Editing a nanobody against Cu-Zn superoxide dismutase

Target, Cu-Zn superoxide dismutase from Alphaproteobacteria: MTHHPSTHAASTRRLWTAAAAGALCLGVAAPMAVAQSSGAEMPEKDITFTSAEGEEIGTGTLTGTPAGVLIEVDLQNLPADSWHGFHIHEKGVCDVESGFKSAGGHFNAGDTEHGLLVEGGAHSGDMPNQYVSADGKLIAQVLNTAVSIGGEADVSGRAIVIHGGADDYESQPSGDAGERIACAVIE

Starting nanobody, numbered sequentially along the chain: QVQLVESGGGVVQPGRSLRLSCAASGFTFGTYGMGWYRQAPGKQRELVASINYNGKRTNYADSVKGRFTISRDNSKNTMYLQMNSLKPEDTAVYYCAKLFEGNPDDVDYWGQGTQVTVSS

Predicted structure:
Amino acid sequence: MTHHPSTHAASTRRLWTAAAAGALCLGVAAPMAVAQSSGAEMPEKDITFTSAEGEEIGTGTLTGTPAGVLIEVDLQNLPADSWHGFHIHEKGVCDVESGFKSAGGHFNAGDTEHGLLVEGGAHSGDMPNQYVSADGKLIAQVLNTAVSIGGEADVSGRAIVIHGGADDYESQPSGDAGERIACAVIE
Amino acid sequence: QVQLVESGGGVVQPGRSLRLSCAASGFTFGTYGMGWYRQAPGKQRELVASINYNGKRTNYADSVKGRFTISRDNSKNTMYLQMNSLKPEDTAVYYCAKLFEGNPDDVDYWGQGTQVTVSS
Repeated sequence: MTHHPSTHAASTRRLWTAAAAGALCLGVAAPMAVAQSSGAEMPEKDITFTSAEGEEIGTGTLTGTPAGVLIEVDLQNLPADSWHGFHIHEKGVCDVESGFKSAGGHFNAGDTEHGLLVEGGAHSGDMPNQYVSADGKLIAQVLNTAVSIGGEADVSGRAIVIHGGADDYESQPSGDAGERIACAVIE
Repeated sequence: QVQLVESGGGVVQPGRSLRLSCAASGFTFGTYGMGWYRQAPGKQRELVASINYNGKRTNYADSVKGRFTISRDNSKNTMYLQMNSLKPEDTAVYYCAKLFEGNPDDVDYWGQGTQVTVSS
């Protein structure tokens, strides 16, 4: 849980202290500073995955970046040695009694078709399949370039769903990935 | 509106063959997984076979493996079930189904069914 980078901004820092040494300076006091906010943090959300049986199976984080949302997960007790559909769904409701149908369909900000291989796709929530290792663990990092935390394609209030089978990247509406076996709310 | 219309049922002697058809309309057939189910009198409806959108992945109930073949022709919006070596135990109403997310336990739409009777 060291993903809170309150002190990420590195490069410019030497400049100030060195500037003191380097007076050399000059006039450079110009705002290099750059109209930036010091120590700006990327937005971050913590999530927890619940299995179809209602058990907590691990956690993840979402980090808003200039390139999209970085999703990192560390999960266990999933079906071993297989590929699984892994998608952002529209509604942040992970109701076990509904088999996670409460999460709705894939998040689809662009009103497109499902599928990374479809000419009229993909959904904003479409992402590659994730592999569960022989010990039932899923440890992965995925960048979704079609979404954000805040702003236009905002993932806040949505969910991440893991399916029992693999997304074929073409079938509507979800790649025939099968039952929903885990769900996490993105608050 | 989604419509699934089964045909090809009938009365046949054991050991004979039948071919069922399911004509689909009201949706883009070639992008969805489909299934055949059957219900014998007094029993629950059970999966017989399922097929993915392009026909490359199929599954069969153990009781029909080697005797039944599911297929589809997306250019004709039609799914088929070839039933060979029929047994009296295959007597049932057979249903075409459109699957939700390819999940055989979650059917979006059912057809009206076609009767298959295998009797000596």

All structures and changes in binding described here were computed, and none was measured.

Candidate 1. The CDR1 edit p.Thr31Phe made the modelled interaction weaker than in the starting design, which remained the parent. Thr31 had rested against target Gln172, their backbones joined by a hydrogen bond. The variant could not be placed reliably on the target, but a bulky ring may have hindered that close approach.

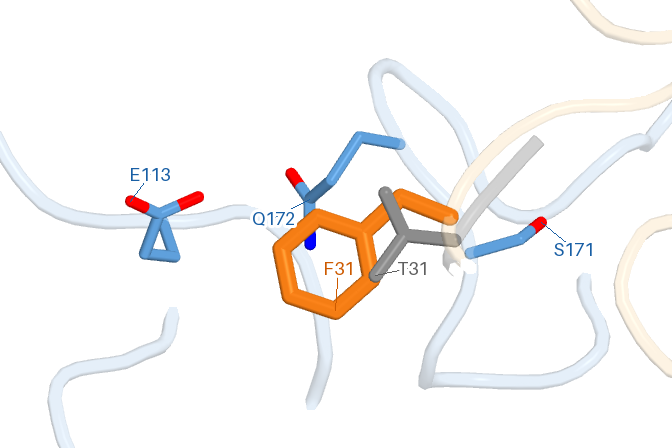
The p.Thr31Phe edit with target Ser171 and Gln172, showing the old side chain in gray, the new one in orange and target residues in blue. Here and below, any dashes link polar atoms that lie close in one sampled model; the description keeps to bonds found in a majority of the models.

Candidate 2. With p.Glu101Gln in CDR3, computed binding went down sharply. The binder's Glu101 had formed a salt bridge with target Arg180, a hydrogen bond with Ser174, and backbone hydrogen bonds with Ala177 and Gly178. Glutamine has nearly the same shape without the charge, so losing the salt bridge was a likely cause, although the new contacts were uncertain.

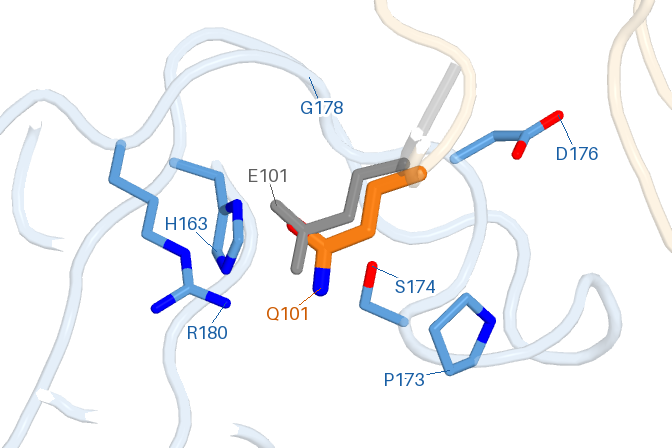
The p.Glu101Gln edit, overlaid on the parent's pose, with target Ser174, Gly178 and Arg180.

Candidate 3. The pair p.Arg57His and p.Glu101Arg came out far behind in the prediction. Arg57 in CDR2 had only grazed target Asp168 and Asp176, whereas Glu101 had paired with target Arg180. Two arginines would be expected to repel, but no dependable complex emerged and neither edit was tested alone.

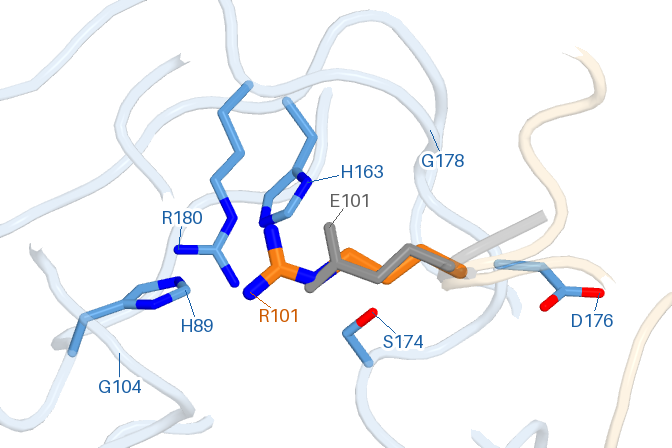
The p.Glu101Arg edit, overlaid on the parent's pose, with target Ser174, Asp176 and Arg180.

Candidate 4. A design carrying p.Glu101Asp and p.Asn103Asp was predicted to bind worse. In the parent, Asn103 of CDR3 lay against target Gly178 and Glu179. The edits shortened the acid that had reached target Arg180 and added a negative charge near Glu179. With the new arrangement unresolved, either could have contributed.

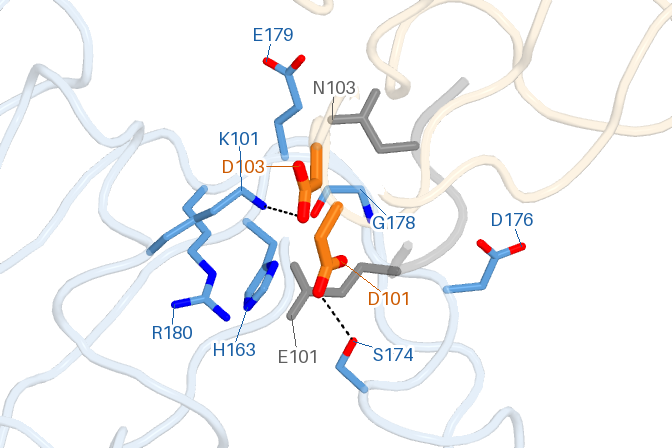
The p.Glu101Asp and p.Asn103Asp edits with target Gly178, Glu179 and Arg180.

Candidate 5. Combining p.Thr31Asn with p.Glu101Ser weakened the modelled interaction. The variant's placement was uncertain, but serine could not replace the salt bridge to target Arg180, and asparagine may have disturbed the fit at target Gln172. The loss was smaller than with glutamine at 101, suggesting that charge was not the whole explanation.

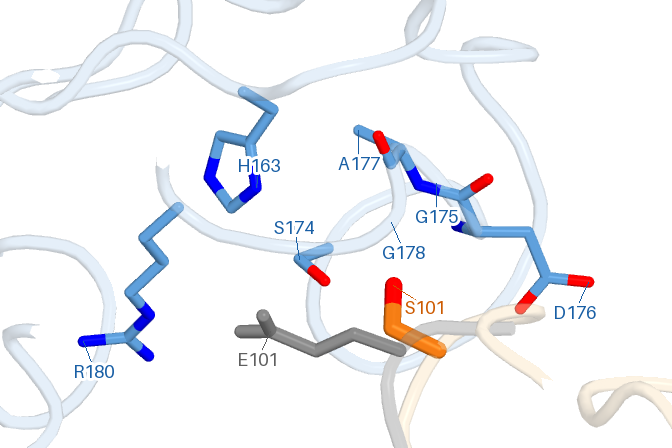
The p.Glu101Ser edit, superimposed on the parent's pose, with target Ser174 and Arg180.

Candidate 6. Computed binding went down with p.Asn52Arg in CDR2. Asn52 had made only marginal contact with target Asp176. An arginine might have paired with that acid, yet no convincing bound arrangement was found. Perhaps the long side chain lacked room.

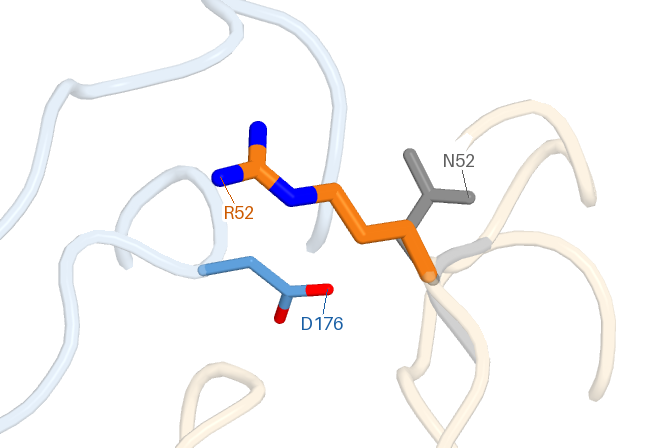
The p.Asn52Arg edit, superimposed on the parent's pose, with target Asp176.

Candidate 7. On its own, p.Glu101Asp came out behind in the prediction. Aspartate keeps the charge but is one methylene group shorter. Its contacts could not be established, but the result suggested that glutamate's reach mattered for engaging target Arg180 and Ser174 while the backbone stayed bonded to Ala177 and Gly178.

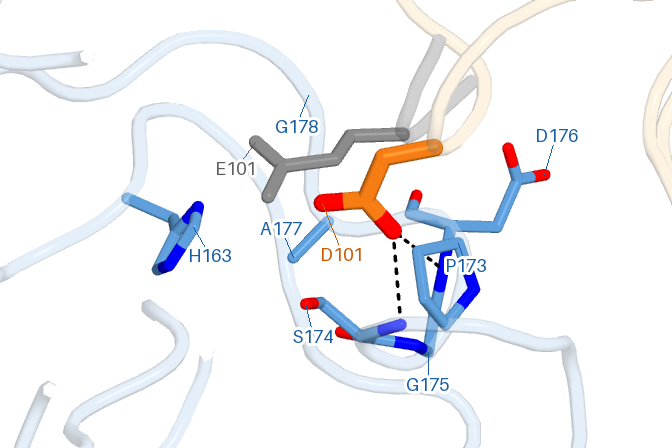
The p.Glu101Asp edit with target Ser174, Ala177 and Gly178.

Candidate 8. After p.Gly102Asn in CDR3, the nanobody was predicted to bind worse, so the starting design was still the parent. The Gly102 backbone had hydrogen-bonded to target Asp176. Glycine allows turns that strain other residues, and the loop may have needed that freedom, though no reliable structure was available to confirm it.

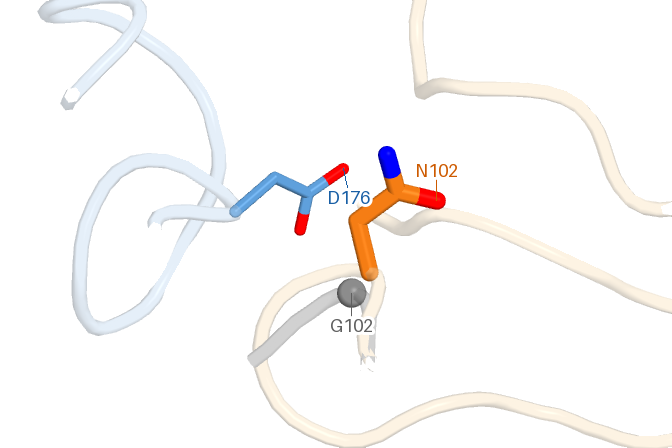
The p.Gly102Asn edit, overlaid on the parent's pose, with target Asp176.

Candidate 9. With p.Tyr53Leu and p.Leu99Ile, the modelled interaction got stronger, and this design became the parent. Tyr53 in CDR2 had lain against target Asp168, Glu170 and Ser171 and hydrogen-bonded to Glu170. Leucine kept only the packing with Glu170 and Ser171. Position 99 in CDR3 had no lasting target contact before or after. A smaller residue at 53 may have fitted more easily, or isoleucine may have shaped CDR3, but the effects could not be separated.

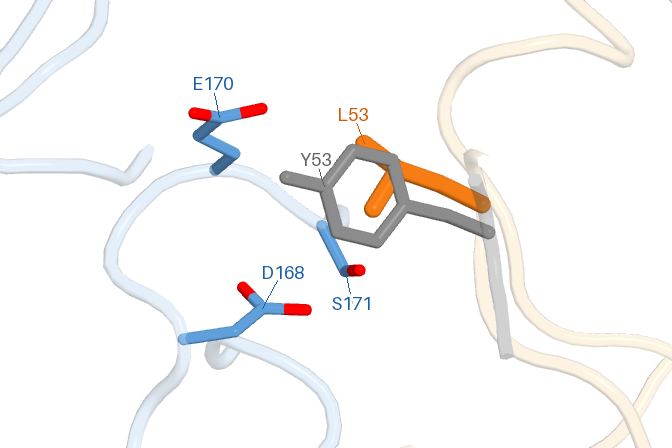
The p.Tyr53Leu edit with target Asp168, Glu170 and Ser171.

Candidate 10. The edit p.Asn103Arg sent computed binding far below that of the new parent and was dropped. Asn103 had sat against target Gly178 and Glu179. Although arginine would complement the charge of Glu179, the variant found no well-defined position. Its bulk may have outweighed any attraction.

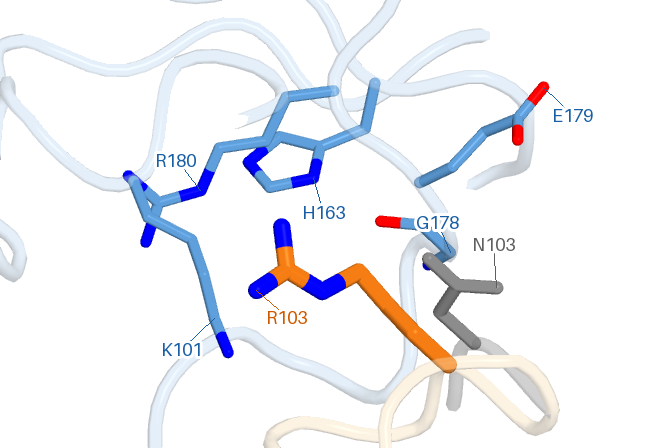
The p.Asn103Arg edit, overlaid on the parent's pose, with target Gly178 and Glu179.

Candidate 11. Tried again on the current parent, p.Thr31Phe came out far behind in the prediction and was discarded. Thr31 had retained its packing and backbone hydrogen bond with target Gln172, and phenylalanine again left the complex poorly defined. The repeat supported the inference that a large ring did not fit here.

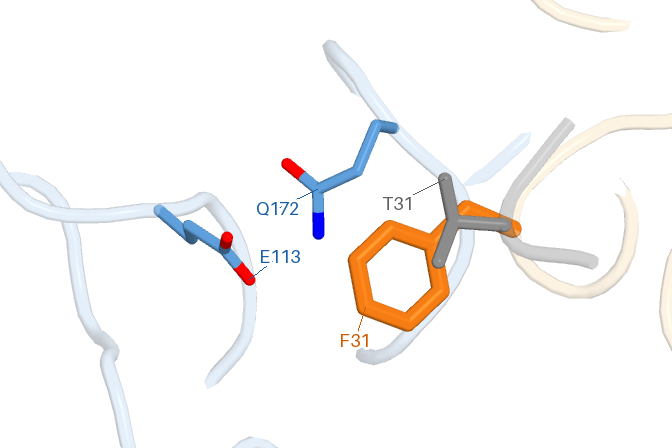
The p.Thr31Phe edit with target Glu113 and Gln172.

Candidate 12. The design with p.Arg57His and p.Asn103Asp was predicted to bind better and became the parent. Position 57 traded a faint contact with target Ala166 for one with Asp168. Asp103 stayed against target Gly178 and Glu179, despite the latter's like charge. Elsewhere, hydrogen bonds appeared from binder Asn52 to target Asp168, from the binder's Leu53 backbone to target Ser171, and from binder Asn54 to target Glu170. Better seating of CDR2 may explain the gain, but neither edit could be credited alone.

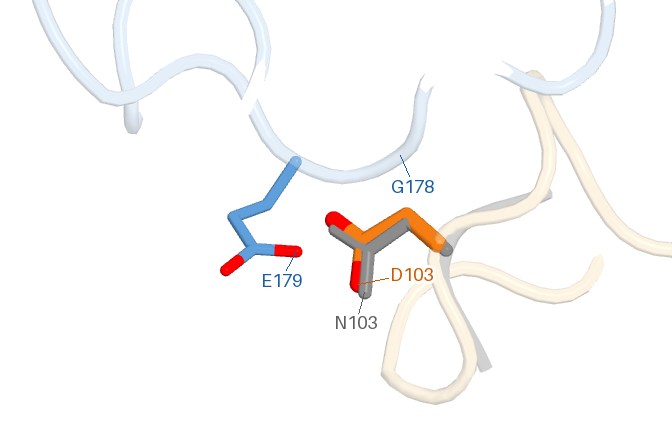
The p.Asn103Asp edit with target Gly178 and Glu179.

Candidate 13. Computed binding went up with p.Ile99Pro, which was carried forward. Neither residue touched the target consistently, so contacts did not explain the result. Proline restricts the backbone and may have held CDR3 in a suitable shape.

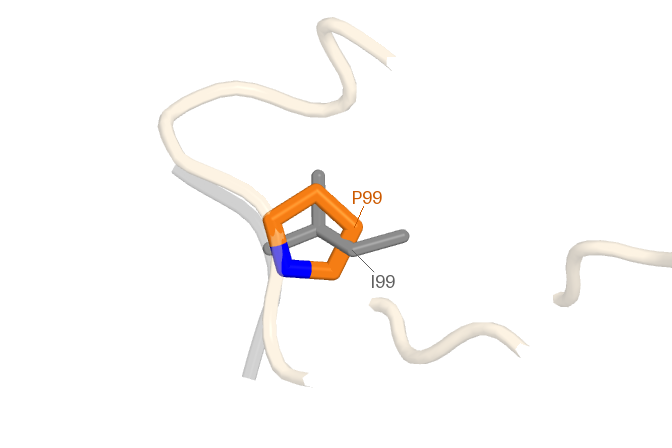
The p.Ile99Pro edit, with no target residue near enough to draw.

Candidate 14. The CDR1 edit p.Tyr32Ser made the modelled interaction weaker and was not kept. Tyrosine had leaned against target Gln172, which serine scarcely reached, and binder Glu101 also lost its contact with target Pro173. The ring probably supplied contact surface and helped position neighbouring CDR3.

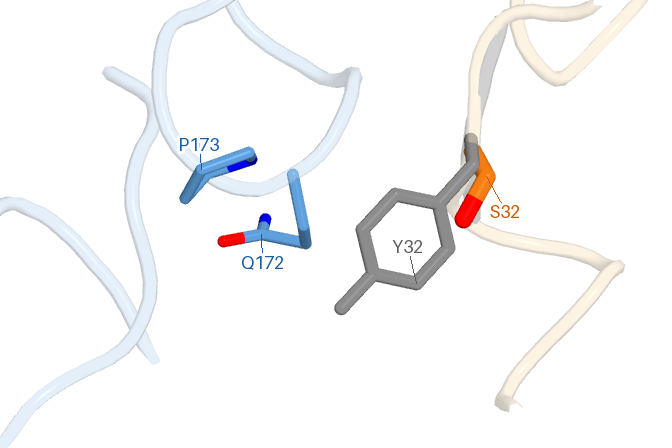
The p.Tyr32Ser edit with target Gln172 and Pro173.

Candidate 15. Together, p.Phe100Gly and p.Asp106Ala lowered computed binding greatly, leaving the parent unchanged. Both CDR3 residues had engaged target Lys101, Phe100 by packing and Asp106 by a salt bridge. Lysine offers a hydrocarbon stem and a positive tip, which suit a ring and an acid. The edits removed both partners, and the variant could not be positioned with confidence.

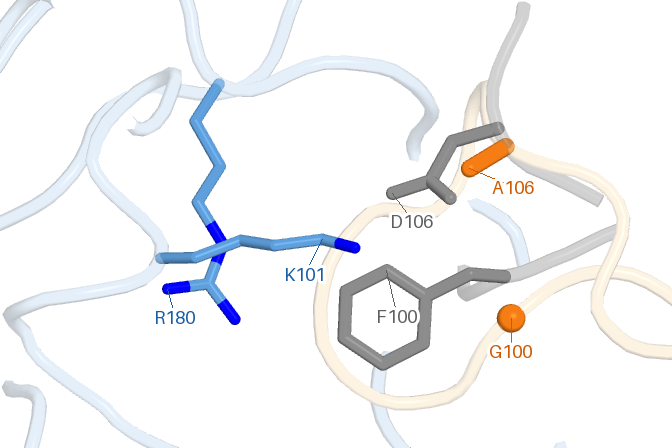
The p.Phe100Gly and p.Asp106Ala edits, superimposed on the parent's pose, with target Lys101 and Arg180.

Candidate 16. With p.Asn52Gln and p.Phe100Glu, the nanobody was predicted to bind far worse, and the parent stood. The longer glutamine may have spoiled the hydrogen bond from Asn52 to target Asp168, while glutamate offered target Lys101 a charge in place of a ring. The new contacts were uncertain, as was each edit's share of the loss.

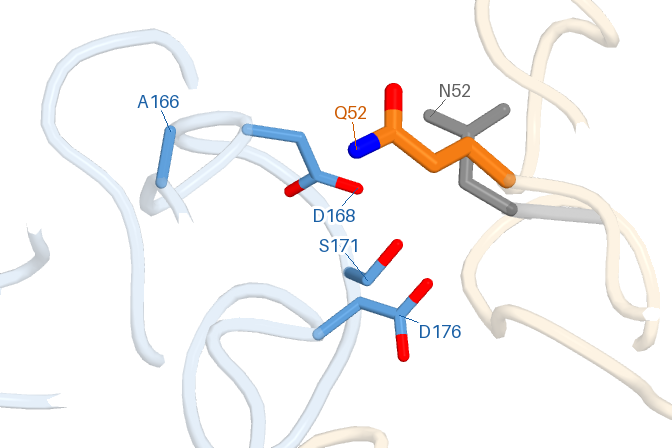
The p.Asn52Gln edit with target Asp168, Ser171 and Asp176.

The best design was candidate 13, predicted to bind far better than the start, with a confidently modelled interface. It differed from the starting nanobody by p.Tyr53Leu, p.Arg57His, p.Leu99Pro and p.Asn103Asp.

Final sequence: QVQLVESGGGVVQPGRSLRLSCAASGFTFGTYGMGWYRQAPGKQRELVASINLNGKHTNYADSVKGRFTISRDNSKNTMYLQMNSLKPEDTAVYYCAKPFEGDPDDVDYWGQGTQVTVSS

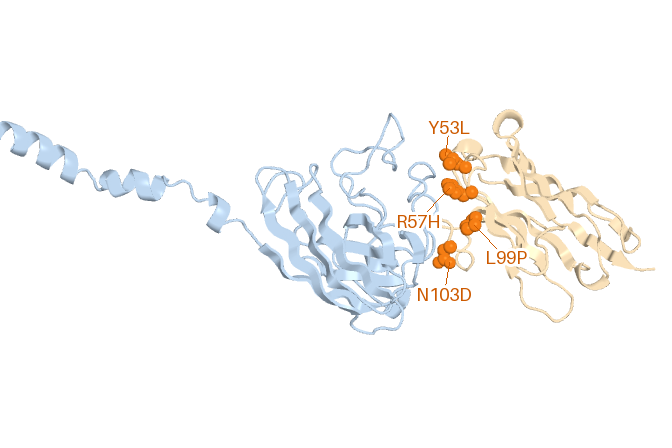
The whole final complex, with the target in pale blue, the binder in pale orange and side chains that differ from the start as orange spheres.

The predictions favored a binder that gripped the target loop from Asp168 to Arg180. In CDR3, they preferred glutamate at 101, apparently for both its charge and its reach toward target Arg180, followed by glycine at 102 and a compact residue at 103. They also favored proline at 99 and keeping the aromatic Phe100 and acidic Asp106 together at target Lys101.

In CDR1, a small Thr31 and an aromatic Tyr32 suited target Gln172. The favored CDR2, which included His57, offered Asn52 to target Asp168, Leu53 to target Glu170 and Ser171, and both a hydrogen bond from Asn54 and a salt bridge from Lys56 to target Glu170. The predictions argued against a large ring at 31, trimming the side chain at 32, shortening or neutralizing the binder's Glu101, and placing arginine at 52 or 103 merely because a target acid lay nearby.